# Fitting a nanobody to a metal-binding protein from Alistipes indistinctus

Target sequence: MYRTETLTETLPLAELTRRFRNPEKFIAYCRECGRYGHCWACPPYEFDPSEVLAGYTVAWIAGIRIIPDEALRNRLATPEEATEAGREMLARVRAAVDPQLLAIERKHPGSRAFFAGTCFACPEGTCTRHKGIPCRHPDRVRPSLEAFGFDIGAISSELLHNELKWSRDGQLPEYFTLVSALFCAESGDTGTFTLTAQNPIP

Starting nanobody sequence: QLQLVESGGGLVQAGGSMRLSCAASGSSSGLSSGWHRQAPGKQRELVAAIWKDKTYYDDSVKGRFTISRDNTKNTVYLQMNSLKVEDTAVYYCARFDYKKFFKVYWGQGTQVTVSS

The two are predicted to dock like this:
Amino acid sequence: MYRTETLTETLPLAELTRRFRNPEKFIAYCRECGRYGHCWACPPYEFDPSEVLAGYTVAWIAGIRIIPDEALRNRLATPEEATEAGREMLARVRAAVDPQLLAIERKHPGSRAFFAGTCFACPEGTCTRHKGIPCRHPDRVRPSLEAFGFDIGAISSELLHNELKWSRDGQLPEYFTLVSALFCAESGDTGTFTLTAQNPIP
Amino acid sequence: QLQLVESGGGLVQAGGSMRLSCAASGSSSGLSSGWHRQAPGKQRELVAAIWKDKTYYDDSVKGRFTISRDNTKNTVYLQMNSLKVEDTAVYYCARFDYKKFFKVYWGQGTQVTVSS
Repeated sequence: MYRTETLTETLPLAELTRRFRNPEKFIAYCRECGRYGHCWACPPYEFDPSEVLAGYTVAWIAGIRIIPDEALRNRLATPEEATEAGREMLARVRAAVDPQLLAIERKHPGSRAFFAGTCFACPEGTCTRHKGIPCRHPDRVRPSLEAFGFDIGAISSELLHNELKWSRDGQLPEYFTLVSALFCAESGDTGTFTLTAQNPIP
Repeated sequence: QLQLVESGGGLVQAGGSMRLSCAASGSSSGLSSGWHRQAPGKQRELVAAIWKDKTYYDDSVKGRFTISRDNTKNTVYLQMNSLKVEDTAVYYCARFDYKKFFKVYWGQGTQVTVSS
């Protein structure tokens, strides 16, 4: 009971970094997150994010706007139902998009995917990191842009021209926005990249 | 360049034992070591892993499978005992480099077939 719209932009990674990366500010937020040190996709990392970024020259940014339809809004009777519906919509879109982004990565050597949020490879709360056990899904684990110190709000509003929306009064926001990326080591044909996140019709 | 070569697979009767080996060529220091398997029509799953002297086993293989390594030979082993038909799969050796941005190295896989 939703539709999606895709917003994309391609730019030099150096420009993205200069305009939108502030690791001192955004690492502070990560340190207070319950996933810090508990999820393999989240900081602290055993690598230096700045050294990782130096291996790429082009960024393809993909914003997905998720727009709940009016019928769904009218059926939600409580804030708790709205919260659960929102969580479910985000999870469904991520389940469709993350594999597509990994497929593009596999077709373009030297590229690397960044997901639009926390790791979904394992059931919630079951990541092995805090137990000192190796990642169970090493070929599917990817960080988010914010985990690398990027300002997602500014990327959405300034680069994608898409205002982030928040819930009010326990209701669904006008839309949700997911921001994913693919960084490429050389100029690729980013104009051919697509992501499709269609709502299965009940 | 790290290359992984599995060996030791084949056909075995239920209740039997088999040992898989995964030899690495190239630098492998600091990498985690794991065995994954993929049965027909199923997703690849982690079976066992070893890193920093800690081991992990999937519940379906606990007590029957043992992962070990010989650092002098750059080789990781999977000892599989009390084999069941449901252990039939292609087994993949993996190394994961936590210091190189989620770099994963896979072997080509070796077939293990358990007959009744």

The site is built mostly from two target loop segments, Trp40 to Phe47 and Gly132 to Pro143, with Arg112 on a nearby strand. The binder's CDR2 loop lies near target Pro134, while CDR3 spans both segments. Numbering is sequential along each chain and follows no antibody scheme.

Every structure and binding effect here is computed, and none is measured. Each mutant is compared with the parent, meaning the best design so far.

## CDR3 and its CDR2 neighbour

Problem: In your view, is Lys99Ser+Val104Leu a gain or a loss for binding?

Solution: A predicted gain, and this mutant becomes the parent. In CDR3, Ser99 rests against target Glu46, which lysine only grazed. The longer Leu104 keeps target Pro138 and also reaches Asp139. Either replacement may account for the gain, which comes despite lost packing on target Pro134.

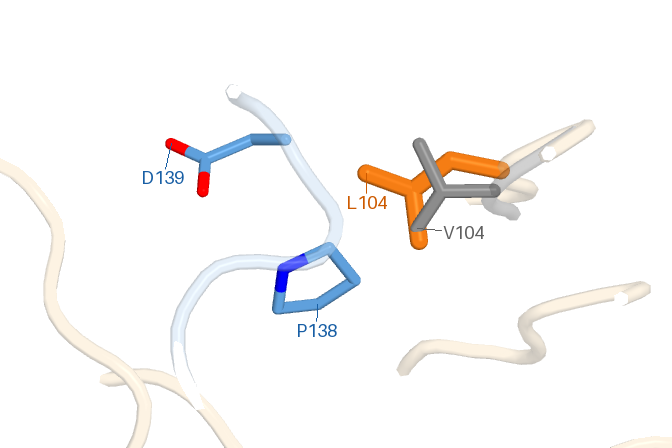
Val104Leu beside target Pro138 and Asp139, with the old side chain gray, the new one orange and target residues blue. Throughout, dashed lines are the polar contacts of just the one model drawn; the discussion ignores those that don't recur across predictions.

Problem: How does Phe96Trp+Ser99Gly+Phe102Trp change affinity?

Solution: It is predicted to lower it. Trp102 touches more of the target but loses the backbone hydrogen bond to target Arg112. Gly99 gives up packing on target Glu46, and Trp96 finds no new partner. Touching more residues need not mean a better fit.

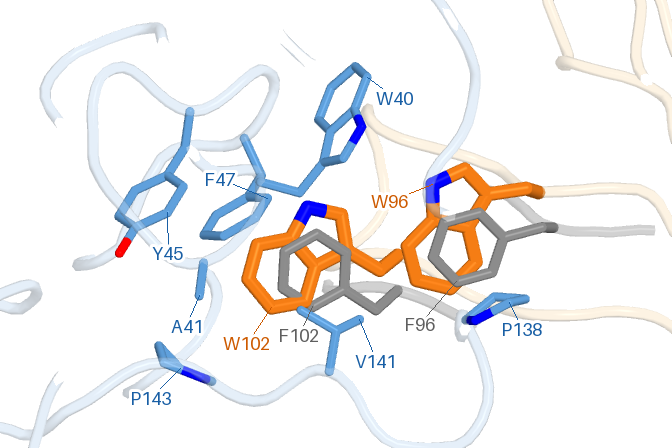
Phe102Trp and Phe96Trp among target residues including Trp40, Tyr45, Pro138 and Val141.

Problem: Does Trp51Lys+Phe101Asn hurt binding?

Solution: No, it is predicted to help, and both replacements are carried forward. In CDR2, Lys51 still lies against target Trp40, adds Pro134 and forms a salt bridge with Glu46. Asn101 loses target Phe114 and Phe148 but keeps its backbone hydrogen bond to Arg112. The charge pair is a plausible benefit, though neither replacement is tested alone.

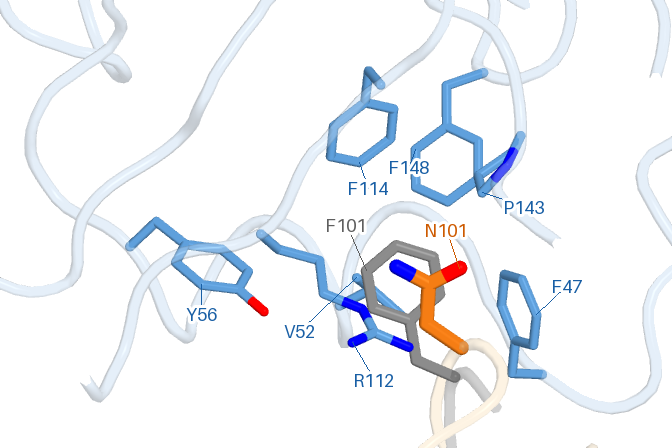
Phe101Asn among target residues including Phe47, Val52, Arg112, Phe114 and Phe148.

Problem: Is Thr55Gln+Tyr98Met worse at binding than the parent?

Solution: Yes, far worse in the prediction. In CDR3, Tyr98 packs against target Trp40, Glu46 and Cys135 and hydrogen-bonds to the Cys135 backbone. Methionine touches target Trp40 and Phe47 but has no hydroxyl for that bond. Binder position 55 stays peripheral, so the tyrosine is the likelier loss.

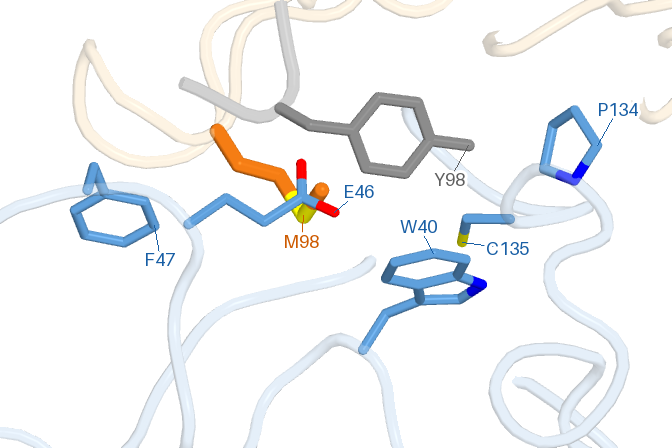
Tyr98Met beside target Trp40, Glu46, Phe47 and Cys135.

Problem: Is binding gained or reduced with Ala49His+Lys51Asn+Ser99Thr?

Solution: Predicted binding is greatly reduced. No reliable arrangement of the complex emerges, so explanations are guesses. Histidine may crowd target Pro134 where the small CDR2 alanine fits, and neutral Asn51 cannot keep the salt bridge to target Glu46.

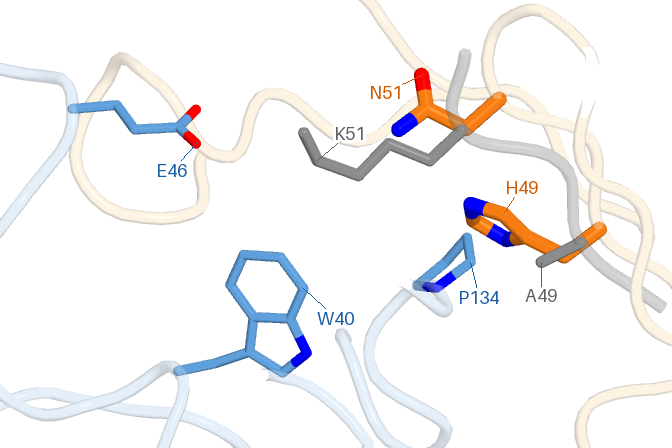
Lys51Asn and Ala49His with target Trp40, Glu46 and Pro134.

Problem: Is Asn101Trp+Leu104Asn a poorer binder than the parent?

Solution: Yes, it is expected to be much poorer. This mutant also cannot be placed with confidence. Tryptophan adds bulk beside target Phe47 and Pro143, and asparagine removes a hydrophobic partner for target Pro138, but the cause is unresolved.

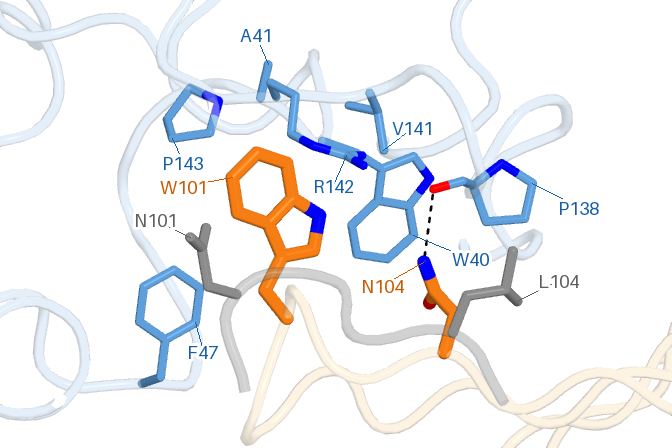
Asn101Trp and Leu104Asn with target residues including Phe47, Pro138 and Pro143.

## Around target Trp40, Glu46 and Cys135

Problem: Would you call Lys51Asn+Tyr98Leu a gain or a loss?

Solution: A large predicted loss. Asn51 retains only target Pro134, giving up Trp40 and the Glu46 salt bridge. Leu98 retains only target Trp40, with no bond to Cys135. Polar links to both target segments disappear together, which may explain the damage.

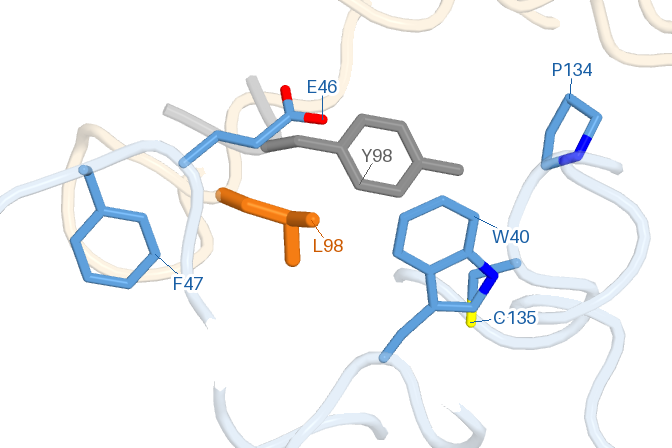
Tyr98Leu beside target Trp40, Glu46 and Cys135.

Problem: How does Tyr98Phe+Lys103Leu change affinity?

Solution: It is predicted to lower it sharply. There is no dependable model of the complex. Phenylalanine keeps the ring and removes only the hydroxyl, hinting that the bond to target Cys135 matters. Binder Lys103 merely brushes target Arg112, but its replacement could contribute too.

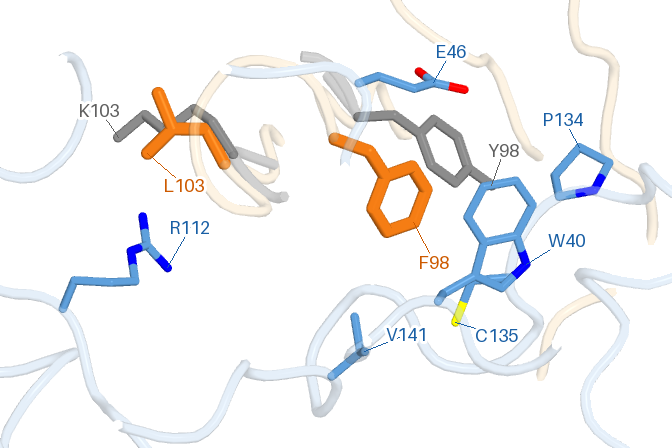
Tyr98Phe and Lys103Leu with target residues including Trp40, Arg112 and Cys135.

Problem: Does Ser32Gln+Lys51Tyr+Phe96Leu hurt binding?

Solution: No, computed binding improves, and this mutant becomes the parent. In CDR1, where serine had no steady contact, the longer Gln32 reaches target Pro134 and hydrogen-bonds to the Cys135 backbone. Tyr51 keeps target Trp40 and Pro134 and exchanges the Glu46 salt bridge for a hydrogen bond, so a positive charge seems unnecessary. Leu96 holds target Pro138 but releases Val141. The credit cannot be divided among the three.

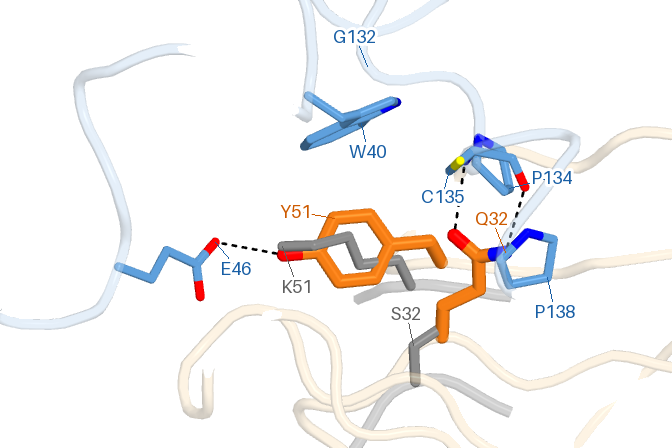
Lys51Tyr and Ser32Gln beside target Trp40, Glu46, Pro134 and Cys135.

## CDR2 along target Ile133 to Arg136

Problem: Is Tyr56Phe+Leu96Ile worse at binding than the parent?

Solution: Yes, it is predicted to be far worse. The contacts do not explain this: Phe56 still lies against target Pro134 and Arg136, and Ile96 against target Pro138. Even conservative replacements can be costly.

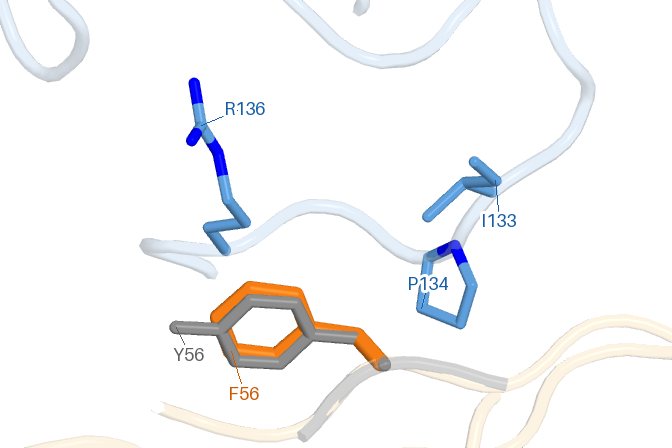
Tyr56Phe beside target Ile133, Pro134 and Arg136.

Problem: Is binding gained or reduced with Ile50Trp+Tyr56Asp?

Solution: Neither; predicted binding is about the same, and the parent stays. Asp56 loses target Pro134 but touches Ile133 and forms a salt bridge with Arg136, perhaps an even trade. Binder position 50 hardly meets the target with either side chain.

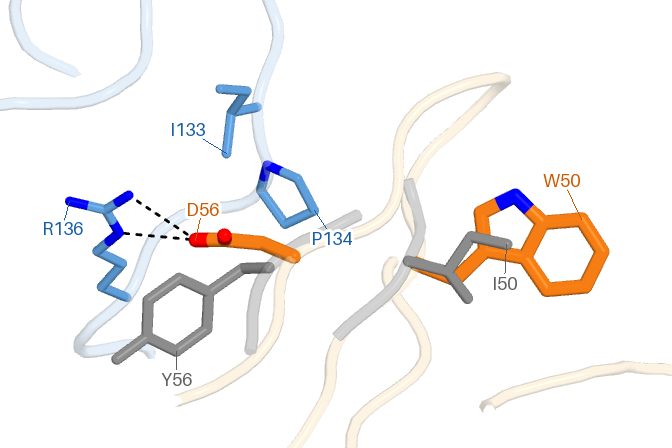
Tyr56Asp and Ile50Trp with target Ile133, Pro134 and Arg136.

## Across both target loop segments

Problem: Is Gln32Met+Tyr51Trp+Asn101Phe a poorer binder than the parent?

Solution: Yes, much poorer as modelled. Met32 loses the hydrogen bond to target Cys135, Trp51 loses the one to target Glu46, and the binder's unchanged Tyr98 also lets go of Cys135. Broader packing by Phe101 and a salt bridge from binder Lys52 to target Glu46 apparently fail to compensate.

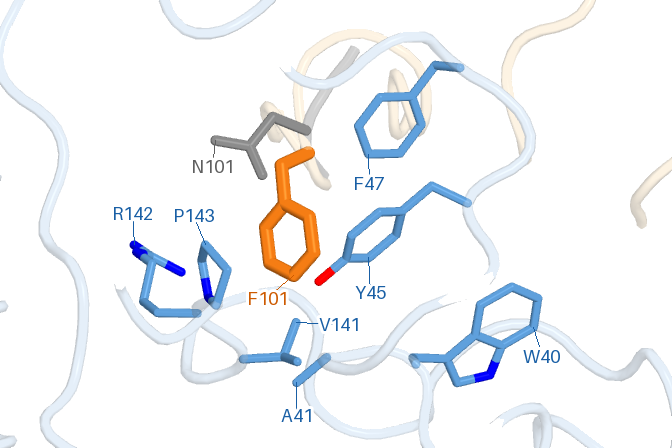
Asn101Phe among target residues including Tyr45, Phe47, Val141 and Pro143.

Problem: Is Tyr98Lys+Ser99Lys+Lys100Phe a gain or a loss, in your view?

Solution: A large computed loss. Lys98 keeps target Trp40 but loses Glu46 and the Cys135 bond. Lys99 only skims target Glu46, and Phe100 scarcely reaches the target. Placing lysines near a glutamate does not guarantee a salt bridge.

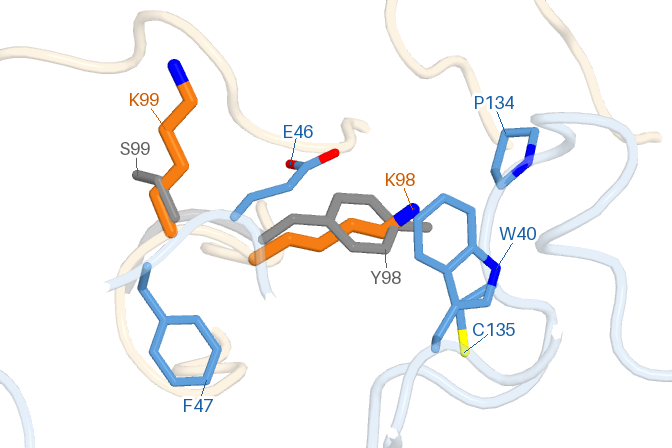
Tyr98Lys and Ser99Lys beside target Trp40, Glu46, Phe47 and Cys135.

Problem: How does Ile50Val+Tyr56Leu change affinity?

Solution: Predicted affinity is about unchanged, so the parent is kept. Leu56 preserves packing on target Pro134 and Arg136 and adds Ile133, while Val50 remains marginal. Binder position 56 seems not to need tyrosine. That casts suspicion on Leu96Ile in the earlier Tyr56Phe+Leu96Ile mutant, without proving it responsible.

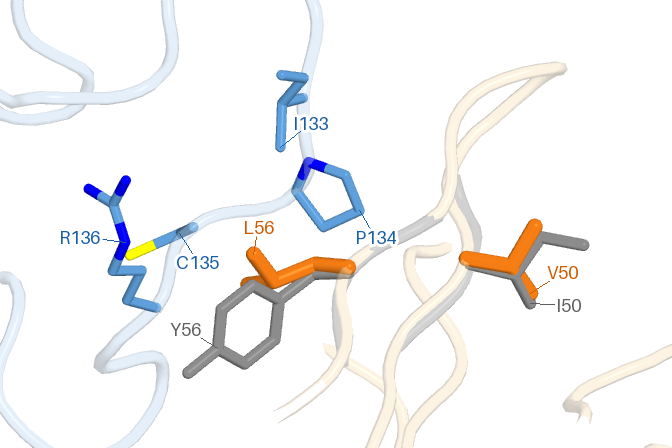
Tyr56Leu and Ile50Val with target Ile133, Pro134, Cys135 and Arg136.

Problem: Does Leu96Met+Asn101Trp+Phe102Ile hurt binding?

Solution: Yes, predicted binding suffers badly. Binder Phe102 occupies a largely hydrophobic patch of target Trp40, Ala41, Tyr45, Phe47, Val141 and Pro143, of which isoleucine keeps only Val141. Trp101 takes over much of that surface, apparently without making up the loss. Both backbone bonds to target Arg112 survive, and Met96 still touches target Pro138.

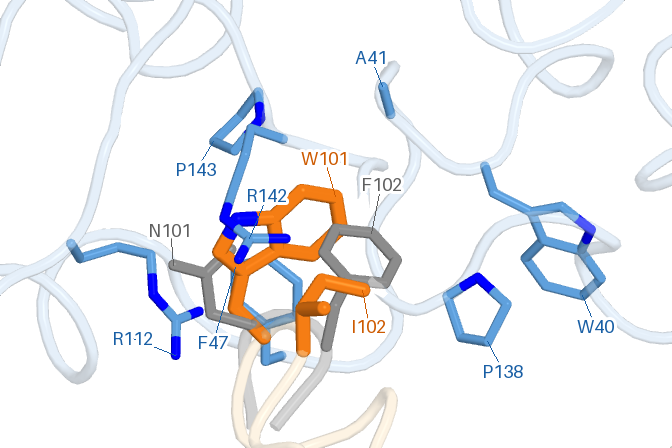
Asn101Trp and Phe102Ile among target residues including Trp40, Phe47, Arg112 and Pro143.

Problem: Is Lys54His+Tyr98Leu worse at binding than the parent?

Solution: Yes, it is predicted to be worse. In CDR2, His54 adds a hydrogen bond to the backbone of target Lys131 and touches Ile133. Leu98, however, loses target Glu46 and the Cys135 bond, which probably outweighs those additions.

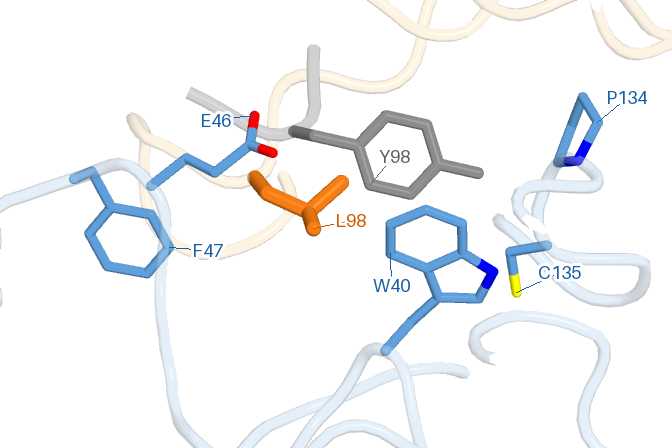
Tyr98Leu with target Trp40, Glu46, Phe47 and Cys135.

## The whole interface

The best design carries Ser32Gln+Trp51Tyr+Phe96Leu+Lys99Ser+Phe101Asn+Val104Leu. It is predicted to bind far better than the start, and its interface is modelled with confidence.

Final sequence: QLQLVESGGGLVQAGGSMRLSCAASGSSSGLQSGWHRQAPGKQRELVAAIYKDKTYYDDSVKGRFTISRDNTKNTVYLQMNSLKVEDTAVYYCARLDYSKNFKLYWGQGTQVTVSS

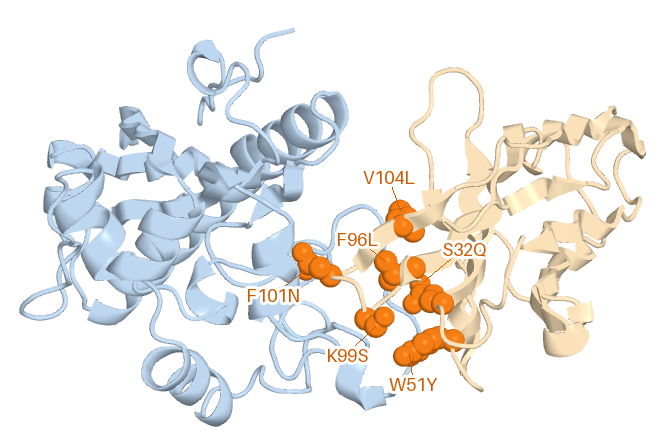
The final complex, with the target pale blue, the binder pale orange and side chains that differ from the start as orange spheres.

Every mutant combines replacements, so the preferences of single positions are inferred. The predictions most consistently favor tyrosine at binder position 98, packed against target Trp40 and hydrogen-bonded to the Cys135 backbone. Every mutant with methionine, leucine, phenylalanine or lysine there fares worse. They also favor Gln32, which bonds to the same target residue, and a side chain at 51, such as tyrosine or lysine, that both covers target Trp40 and makes a polar link to Glu46.

In the rest of CDR3, the predictions favor Phe102 on the hydrophobic patch with the small Asn101 beside it, both bonded through their backbones to target Arg112. Leucines at 96 and 104 cover target Pro138, and Ser99 fits against target Glu46. In CDR2, positions 50 and 56 tolerate some variety. The changes to avoid are those that trade these hydrogen bonds for hydrophobic bulk, put a large aromatic at binder position 101, or resize Phe102.